# Side-chain swaps in a nanobody against a DUF4351 protein

The target is a DUF4351 domain-containing protein from Cyanophyceae.

Target sequence: MRLDMAVLRESPWYQEIEQRGIQQGVQQGARQQLIRVLRRRFGEISQEVEARLEGESVEQLENLMDSAIAVSSLNEFVVILFR

Starting nanobody, numbered sequentially like the target: QVQLVESGGGLVQAGGSLRLSCAVSGRTPIILAMGWFRQAPGKEREFVAGIEWFSGKTYVADSAKGRFTISRDNAKNSVYLQMDSLKPEDTALYYCAAQVNVGTDPLETESDFDYWGQGTQVTVSS

Predicted starting complex, target first:
């Protein structure tokens, strides 16, 4: 029995893998932009901060971006992040 | 709860070196900074050195600049004060302190530090 590539692309498991890849890319992009903002505003940031951001959803990263713009210091941001 | 334990103090000749350590134990809130203060007999406690935990930025009092270096150990919850070219006027009780609430900038004010150790004596003989 031979499977057509068009049939495989219609399968729920194929579409789930593709959607996961898109979500991961958006998450990593949002994380990288947040890190860039923090570095430009506050200079060096520790790997502990960078690693903590790995576990945040896209929505959480967008809220953290609002915080990163609003806070006066890295420590104020860190208190929000590790809350 | 949070305990700061200093070590490494002692008696040393002028020109010598000591390395102070401060270990954090217990269940801690997020530490934003750690610092060293000292108090000589009959004097007010004064800032010596501090480090911002999440940026790595360090601050050293003018009296210690070029002689003292503060550092942290990423693998342990520890901060160190390397003291070189020691002078008799460096004789004091040295306290480790930790900041867990956002304070003023720079990190030189006692009121910005929330937890304090018991102190370790440093005595520099001439």
């Amino acid at each position: 029995m031979r499977l057509d590539m068009a049939v495989l692309r219609e399968s729920p498991w194929y579409q789930e893998i593709e959607q996961r890849g898109i979500q991961q890319g958006v998450q990593q992009g949002a994380r990288q932009q947040l890190i860039r903002v923090l570095r430009r505003r506050f200079g060096e940031i520790s790997q502990e901060v960078e690693a903590r951001l790995e576990g945040e959803s896209v929505e959480q990263l967008e809220n953290l971006m609002d915080s990163a713009i609003a806070v006066s210091s890295l420590n104020e941001f860190v208190v929000i992040l590790f809350r | 709860q949070v305990q700061l334990v200093e070590s490494g103090g002692g008696l040393v000749q002028a020109g010598g070196s000591l390395r102070l350590s401060c270990a954090v134990s217990g269940r801690t809130p997020i530490i934003l900074a750690m610092g060293w203060f000292r108090q000589a007999p009959g004097k007010e406690r004064e800032f010596v050195a501090g480090i911002e935990w999440f940026s790595g930025k360090t601050y050293v009092a003018d009296s210690a600049k070029g002689r003292f270096t503060i550092s942290r150990d990423n693998a342990k919850n520890s901060v160190y004060l390397q003291m070189d070219s020691l002078k008799p006027e460096d004789t004091a009780l040295y306290y480790c302190a930790a900041q867990v609430n956002v304070g003023t900038d720079p990190l030189e004010t006692e009121s910005d530090f929330d937890y304090w150790g018991q102190g370790t004596q440093v005595t520099v003989s001439s």

All structures and outcomes here are computed predictions, and none has been measured in the laboratory.

## Trial 1: I30L

Binder I30 lies in CDR1 of a starting design with no reliable docked position. Does I30L gain or lose affinity?

Prediction: It gains affinity and becomes the current lead. L30 rests against the target's helical V78, V79 and F82, a hydrophobic patch that leucine's shape probably suits.

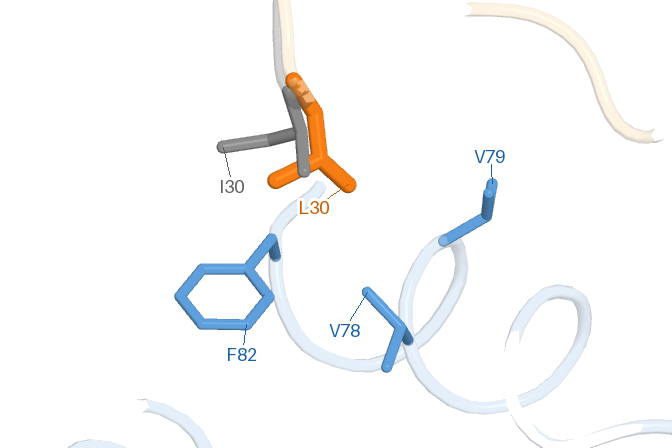
I30L beside target V78, V79 and F82, with the old side chain gray, the new one orange and target residues blue. In every panel, a dashed line is a polar contact in that particular model; the text counts only contacts that most of the models share.

## Trial 2: S55L

In CDR2, binder S55 grazes target E44 and L74. Would binding suffer with S55L?

Prediction: Yes, it would suffer. The binder no longer docks convincingly, perhaps because this version of the loop cannot accommodate leucine.

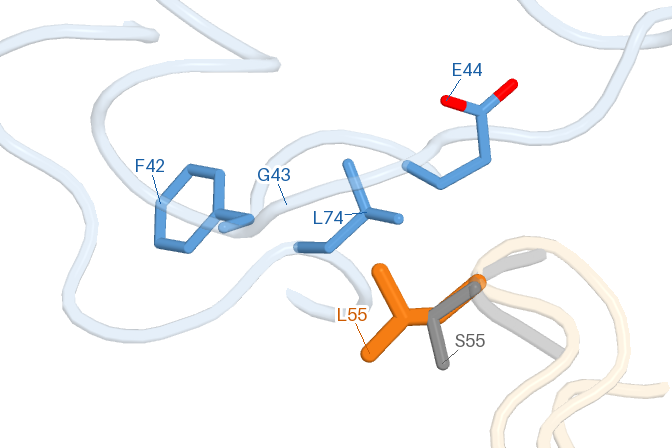
S55L with target F42, G43, E44 and L74.

## Trial 3: V100I

Binder V100, in CDR3, has no lasting contact with the target. Would V100I make the binder better?

Prediction: Probably not; it looks unchanged. Isoleucine finds no steady partner either, so V100 stays.

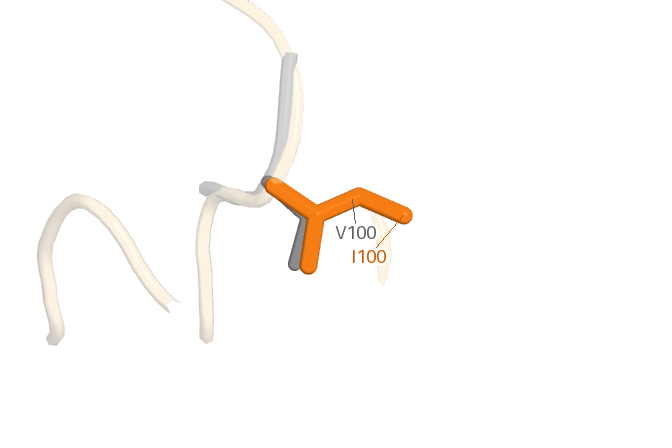
V100I, with no target residue close enough to draw.

## Trial 4: F54Y

Binder F54, in CDR2, shares a backbone hydrogen bond with target S46 and packs against E48, V49, V78 and F82. Is binding better with F54Y?

Prediction: No, about the same, and F54 stays. Tyrosine keeps those contacts, presumably through its similar ring, and a further hydrogen bond to S46 brings no evident benefit.

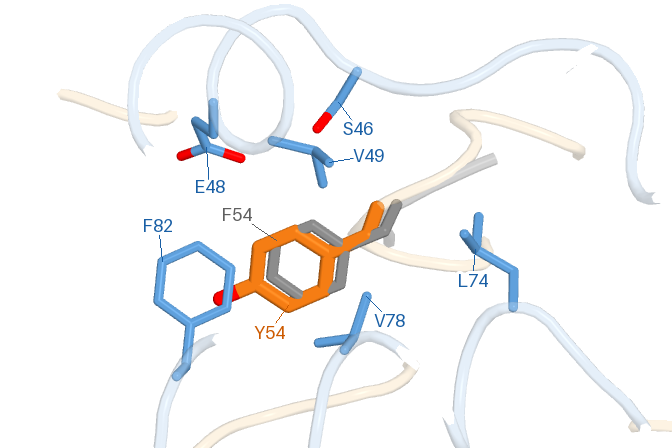
F54Y among target S46, E48, V49, V78 and F82.

## Trial 5: G56V

Binder G56, in CDR2, makes no consistent target contact. Does G56V gain or lose affinity against the current lead?

Prediction: It gains affinity and is carried forward. V56 leans on target S46, and its branched side chain may also stiffen a loop that glycine leaves flexible.

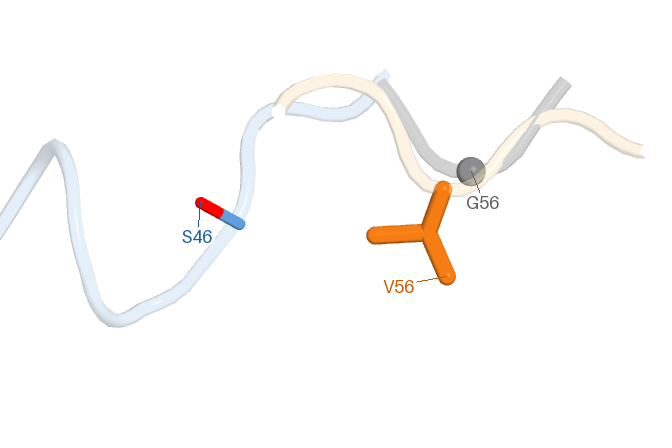
G56V beside target S46.

## Trial 6: L30I

Binder L30 covers target V78, V79 and F82. Would binding suffer on returning to isoleucine?

Prediction: Yes, it would suffer. I30 touches only F82. Both residues are equally large, so branching next to the backbone probably keeps isoleucine from covering the patch.

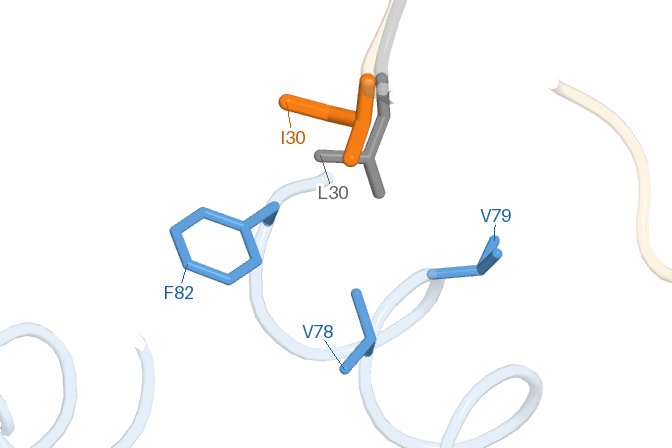
L30I with target V78, V79 and F82.

## Trial 7: L32Y

Binder L32, in CDR1, sits against target N75 and V79. Would L32Y make the binder better?

Prediction: Probably not; it looks much worse. No dependable binding arrangement emerges, suggesting that tyrosine is too bulky against this helix.

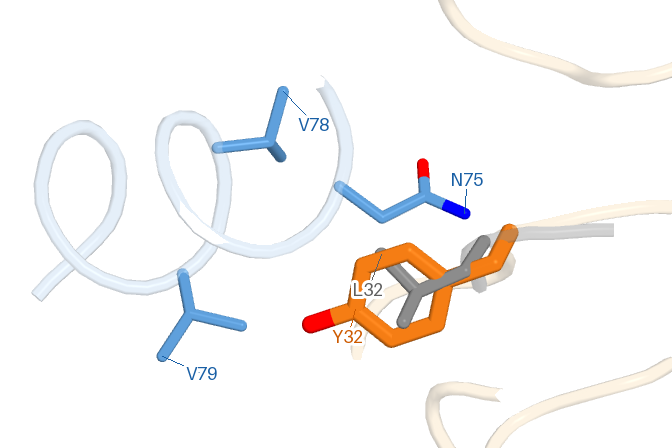
L32Y near target N75, V78 and V79.

## Trial 8: F54R

Binder F54 hydrogen-bonds to target S46 and lies against E48, V49, V78 and F82. Is binding better with F54R?

Prediction: No, far worse, and the docking becomes uncertain. Although target E48 is nearby, a charged, flexible chain probably suits this largely hydrophobic pocket poorly.

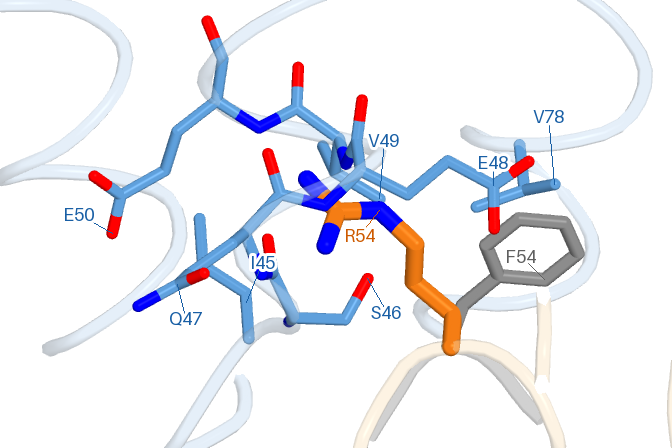
F54R laid onto the earlier design's pose, near target S46, E48, V49 and V78.

## Trial 9: F54H

With binder F54 still filling that pocket beside target S46, does F54H gain or lose affinity?

Prediction: It loses affinity. Histidine hydrogen-bonds to S46 and touches V49 and V78, but gives up E48 and F82. Its smaller, more polar ring likely fills the space less well.

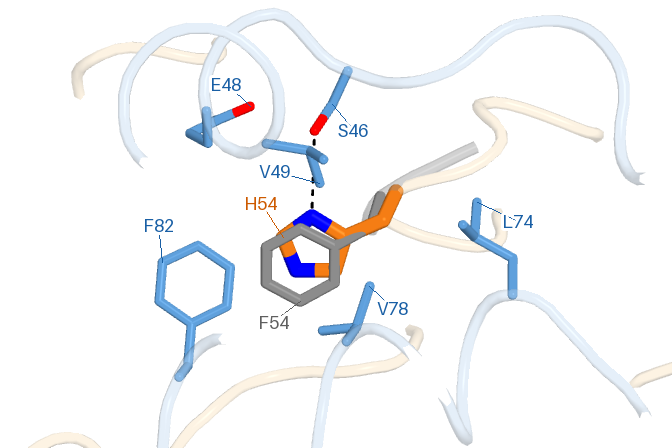
F54H among target S46, E48, V49, V78 and F82.

## Trial 10: S55L

Binder S55 still only brushes target E44 and L74, but now has V56 beside it. Would binding suffer with S55L?

Prediction: No, it would actually improve, making this the current lead. L55 nestles against target F42, G43 and L74. Binder V56 moves from S46 to E44, packing there and forming a backbone hydrogen bond, while binder L32 leaves V79. Only G56V separates this background from trial 2, so valine may shape the loop to let leucine fit.

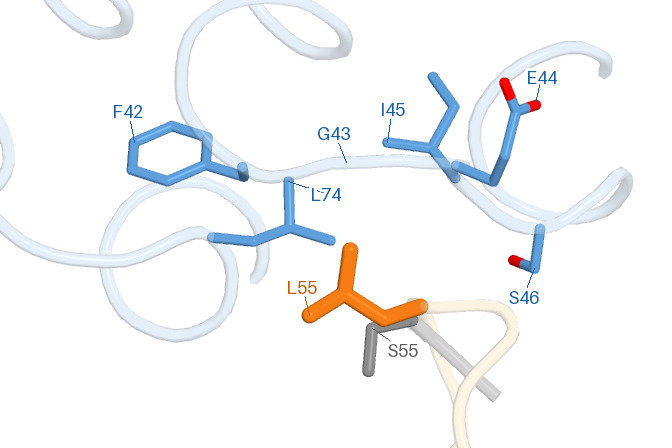
S55L with target F42, G43, E44, S46 and L74.

## Trial 11: F113Y

Binder F113, in CDR3, has no persistent target contact. Would F113Y make the binder better?

Prediction: Probably not; it looks unchanged, and F113 stays. Tyrosine also remains off the interface. Elsewhere, binder L32 regains target V79, binder E52 hydrogen-bonds to N75, and binder L55 leaves G43, with no net effect.

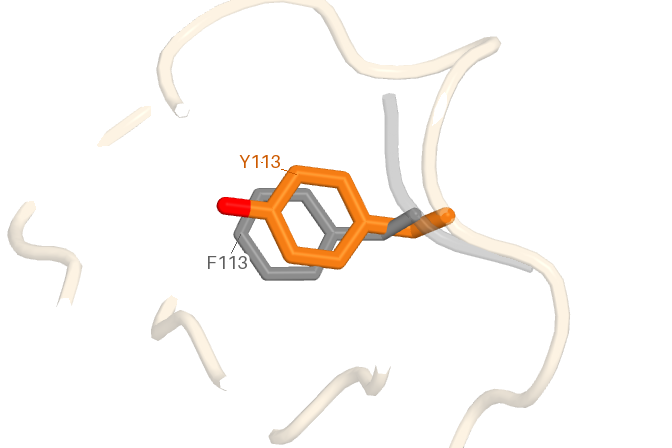
F113Y, with no target residue within drawing range.

## Trial 12: F54Y

Binder F54 retains its contacts with target S46, E48, V49, V78 and F82. Now that L55 and V56 are present, is binding better with F54Y?

Prediction: No, worse. The packing and the bond between backbones survive, but a second hydrogen bond to S46 disappears, while binder E52 gains one to target N75. The remodelled loop may tolerate the hydroxyl less well.

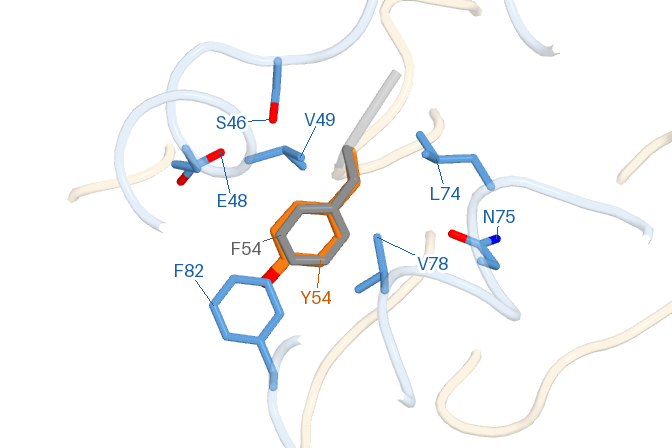
F54Y with target S46, E48, V49, N75, V78 and F82.

## Trial 13: E52V

Binder E52, in CDR2, lightly touches target N75. Does E52V gain or lose affinity?

Prediction: It loses affinity. Valine also skims N75, but its side chain cannot hydrogen-bond, which may matter. Binder L32 regains target V79, while binder L55 loses G43 and binder N74 loses its hydrogen bond to target E48.

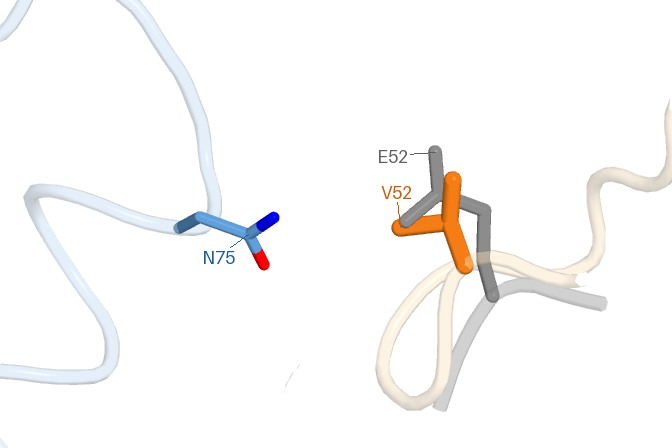
E52V beside target N75.

## Trial 14: V56N

Binder V56 packs against target E44 and pairs with its backbone. Would binding suffer with V56N?

Prediction: Yes, severely. Asparagine leaves E44, instead bonding to the target's I45 backbone and touching S46. Binder L55 loses target G43, and binder N74 loses E48. Valine's nonpolar branching may be what holds the loop in place.

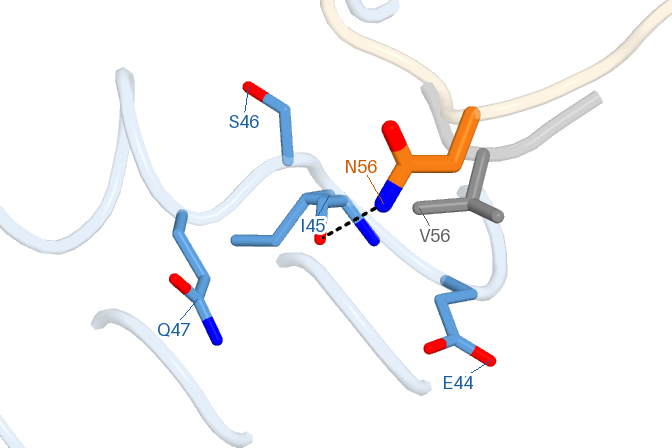
V56N along target E44, I45 and S46.

## Trial 15: L55H

Binder L55 rests on target F42, G43 and L74. Would L55H make the binder better?

Prediction: Probably not; it looks worse. Histidine keeps L74 but trades the other packing for a hydrogen bond to the F42 backbone, apparently a poor exchange at this hydrophobic spot. Binder N74 also loses target E48.

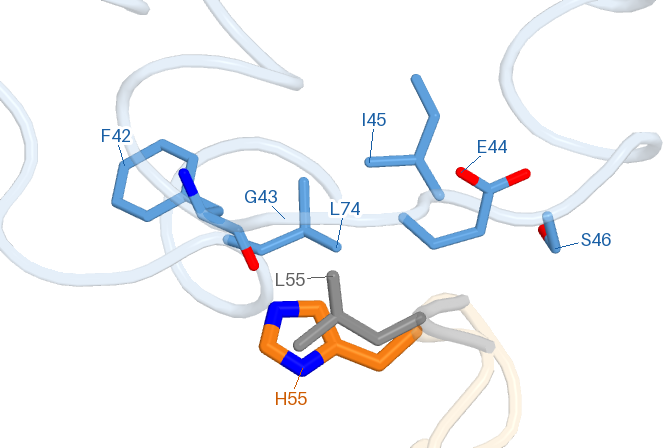
L55H with target F42, G43 and L74.

## Trial 16: W53F

Binder W53, in CDR2, makes only glancing contact with target S46 and E48. Is binding better with W53F?

Prediction: Yes, better, and this becomes the current lead. F53 merely brushes S46, and binder N74 loses its bond to target E48, so the contacts do not explain the gain.

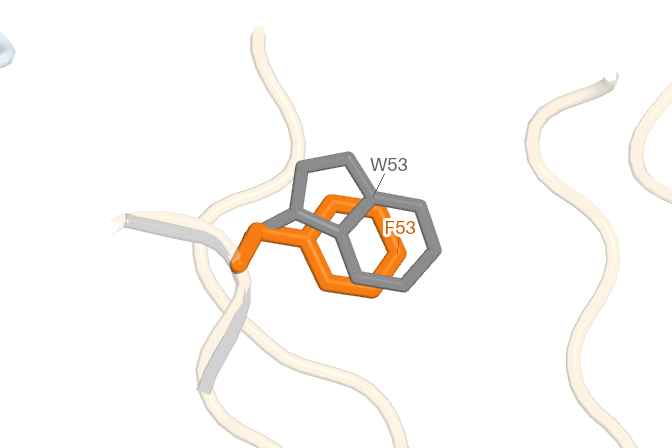
W53F, with no target residue near enough to show.

## Trial 17: F54T

Binder F54 pairs with the backbone of target S46 and packs against E48, V49, V78 and F82. Does F54T gain or lose affinity?

Prediction: It loses a great deal, along with any reliable docking. Threonine is probably too short and polar to fill the pocket.

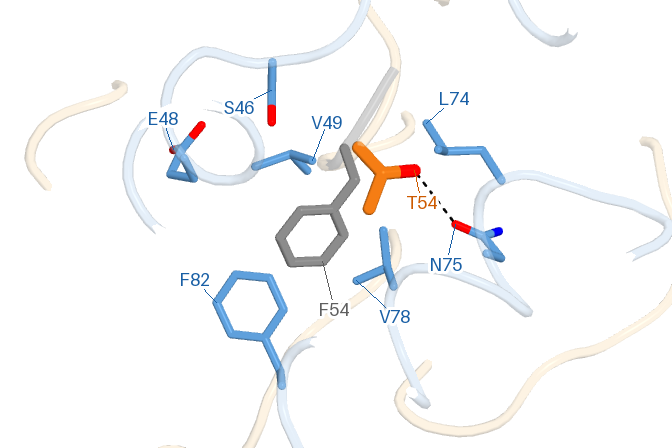
F54T among target S46, E48, V49, V78 and F82.

## Trial 18: F54Q

Starting from those same contacts of binder F54, would binding suffer with F54Q?

Prediction: Yes, greatly. Like histidine, glutamine bonds to target S46 and touches V49 and V78 while losing E48 and F82. Its larger penalty suggests that a ring matters here.

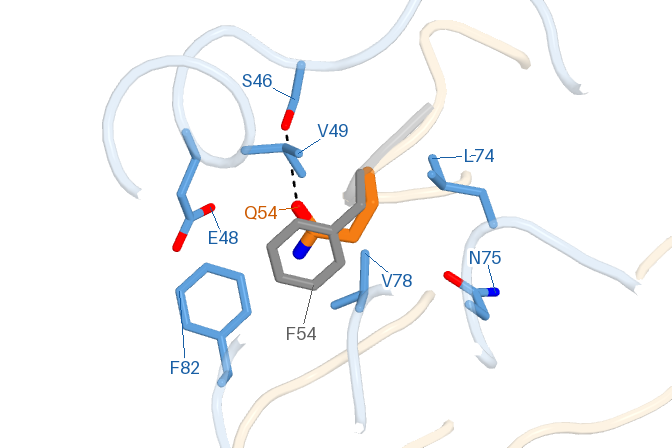
F54Q among target S46, E48, V49, V78 and F82.

## Trial 19: V56S

Binder V56 still has its packing and backbone bond with target E44. Would V56S make the binder better?

Prediction: Probably not; it looks far worse. Serine keeps both interactions, so the contacts alone offer no explanation. Like glycine and asparagine, it lacks valine's nonpolar branching, which may support the loop.

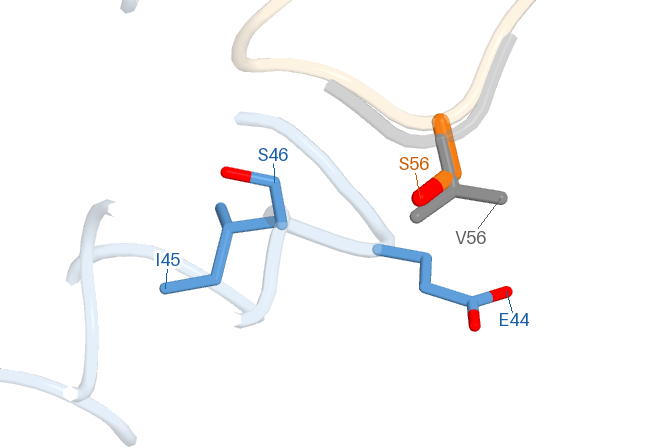
V56S along target E44, I45 and S46.

## What this target wants

The best design comes from trial 16 and carries I30L, W53F, S55L and G56V. It docks confidently and is predicted to bind far better than the start.

Final sequence: QVQLVESGGGLVQAGGSLRLSCAVSGRTPLILAMGWFRQAPGKEREFVAGIEFFLVKTYVADSAKGRFTISRDNAKNSVYLQMDSLKPEDTALYYCAAQVNVGTDPLETESDFDYWGQGTQVTVSS

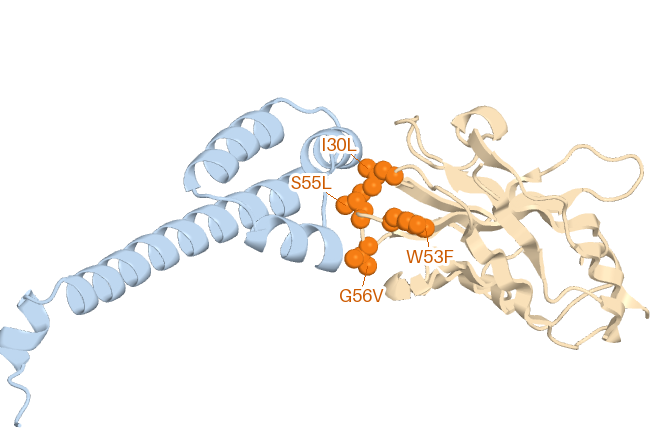
The final complex, with the target pale blue, the binder pale orange and side chains changed from the start as orange spheres.

The predictions favor a hydrophobic core on the binder: phenylalanine at 54 against target V49, V78 and F82, leucine at 30 against V78 and F82, and leucine at 55 against F42 and L74. L55 helps only once valine occupies 56. Backbone hydrogen bonds from binder 54 and 56 to target S46 and E44 tie CDR2 to the target's loop. At binder 53, phenylalanine is preferred to tryptophan.

Around this core, binder L32 touches target N75 and binder E52 hydrogen-bonds to it. The binder's framework R72 forms a salt bridge with target E48, and its CDR3 V102 packs against N75 and E76, though neither was swapped.

The predictions argue against polar or charged replacements at binder 54 to 56, even those offering new hydrogen bonds, and against isoleucine at 30, tyrosine at 32 and valine at 52. Conservative swaps at 100 and 113, away from the interface, make little predicted difference.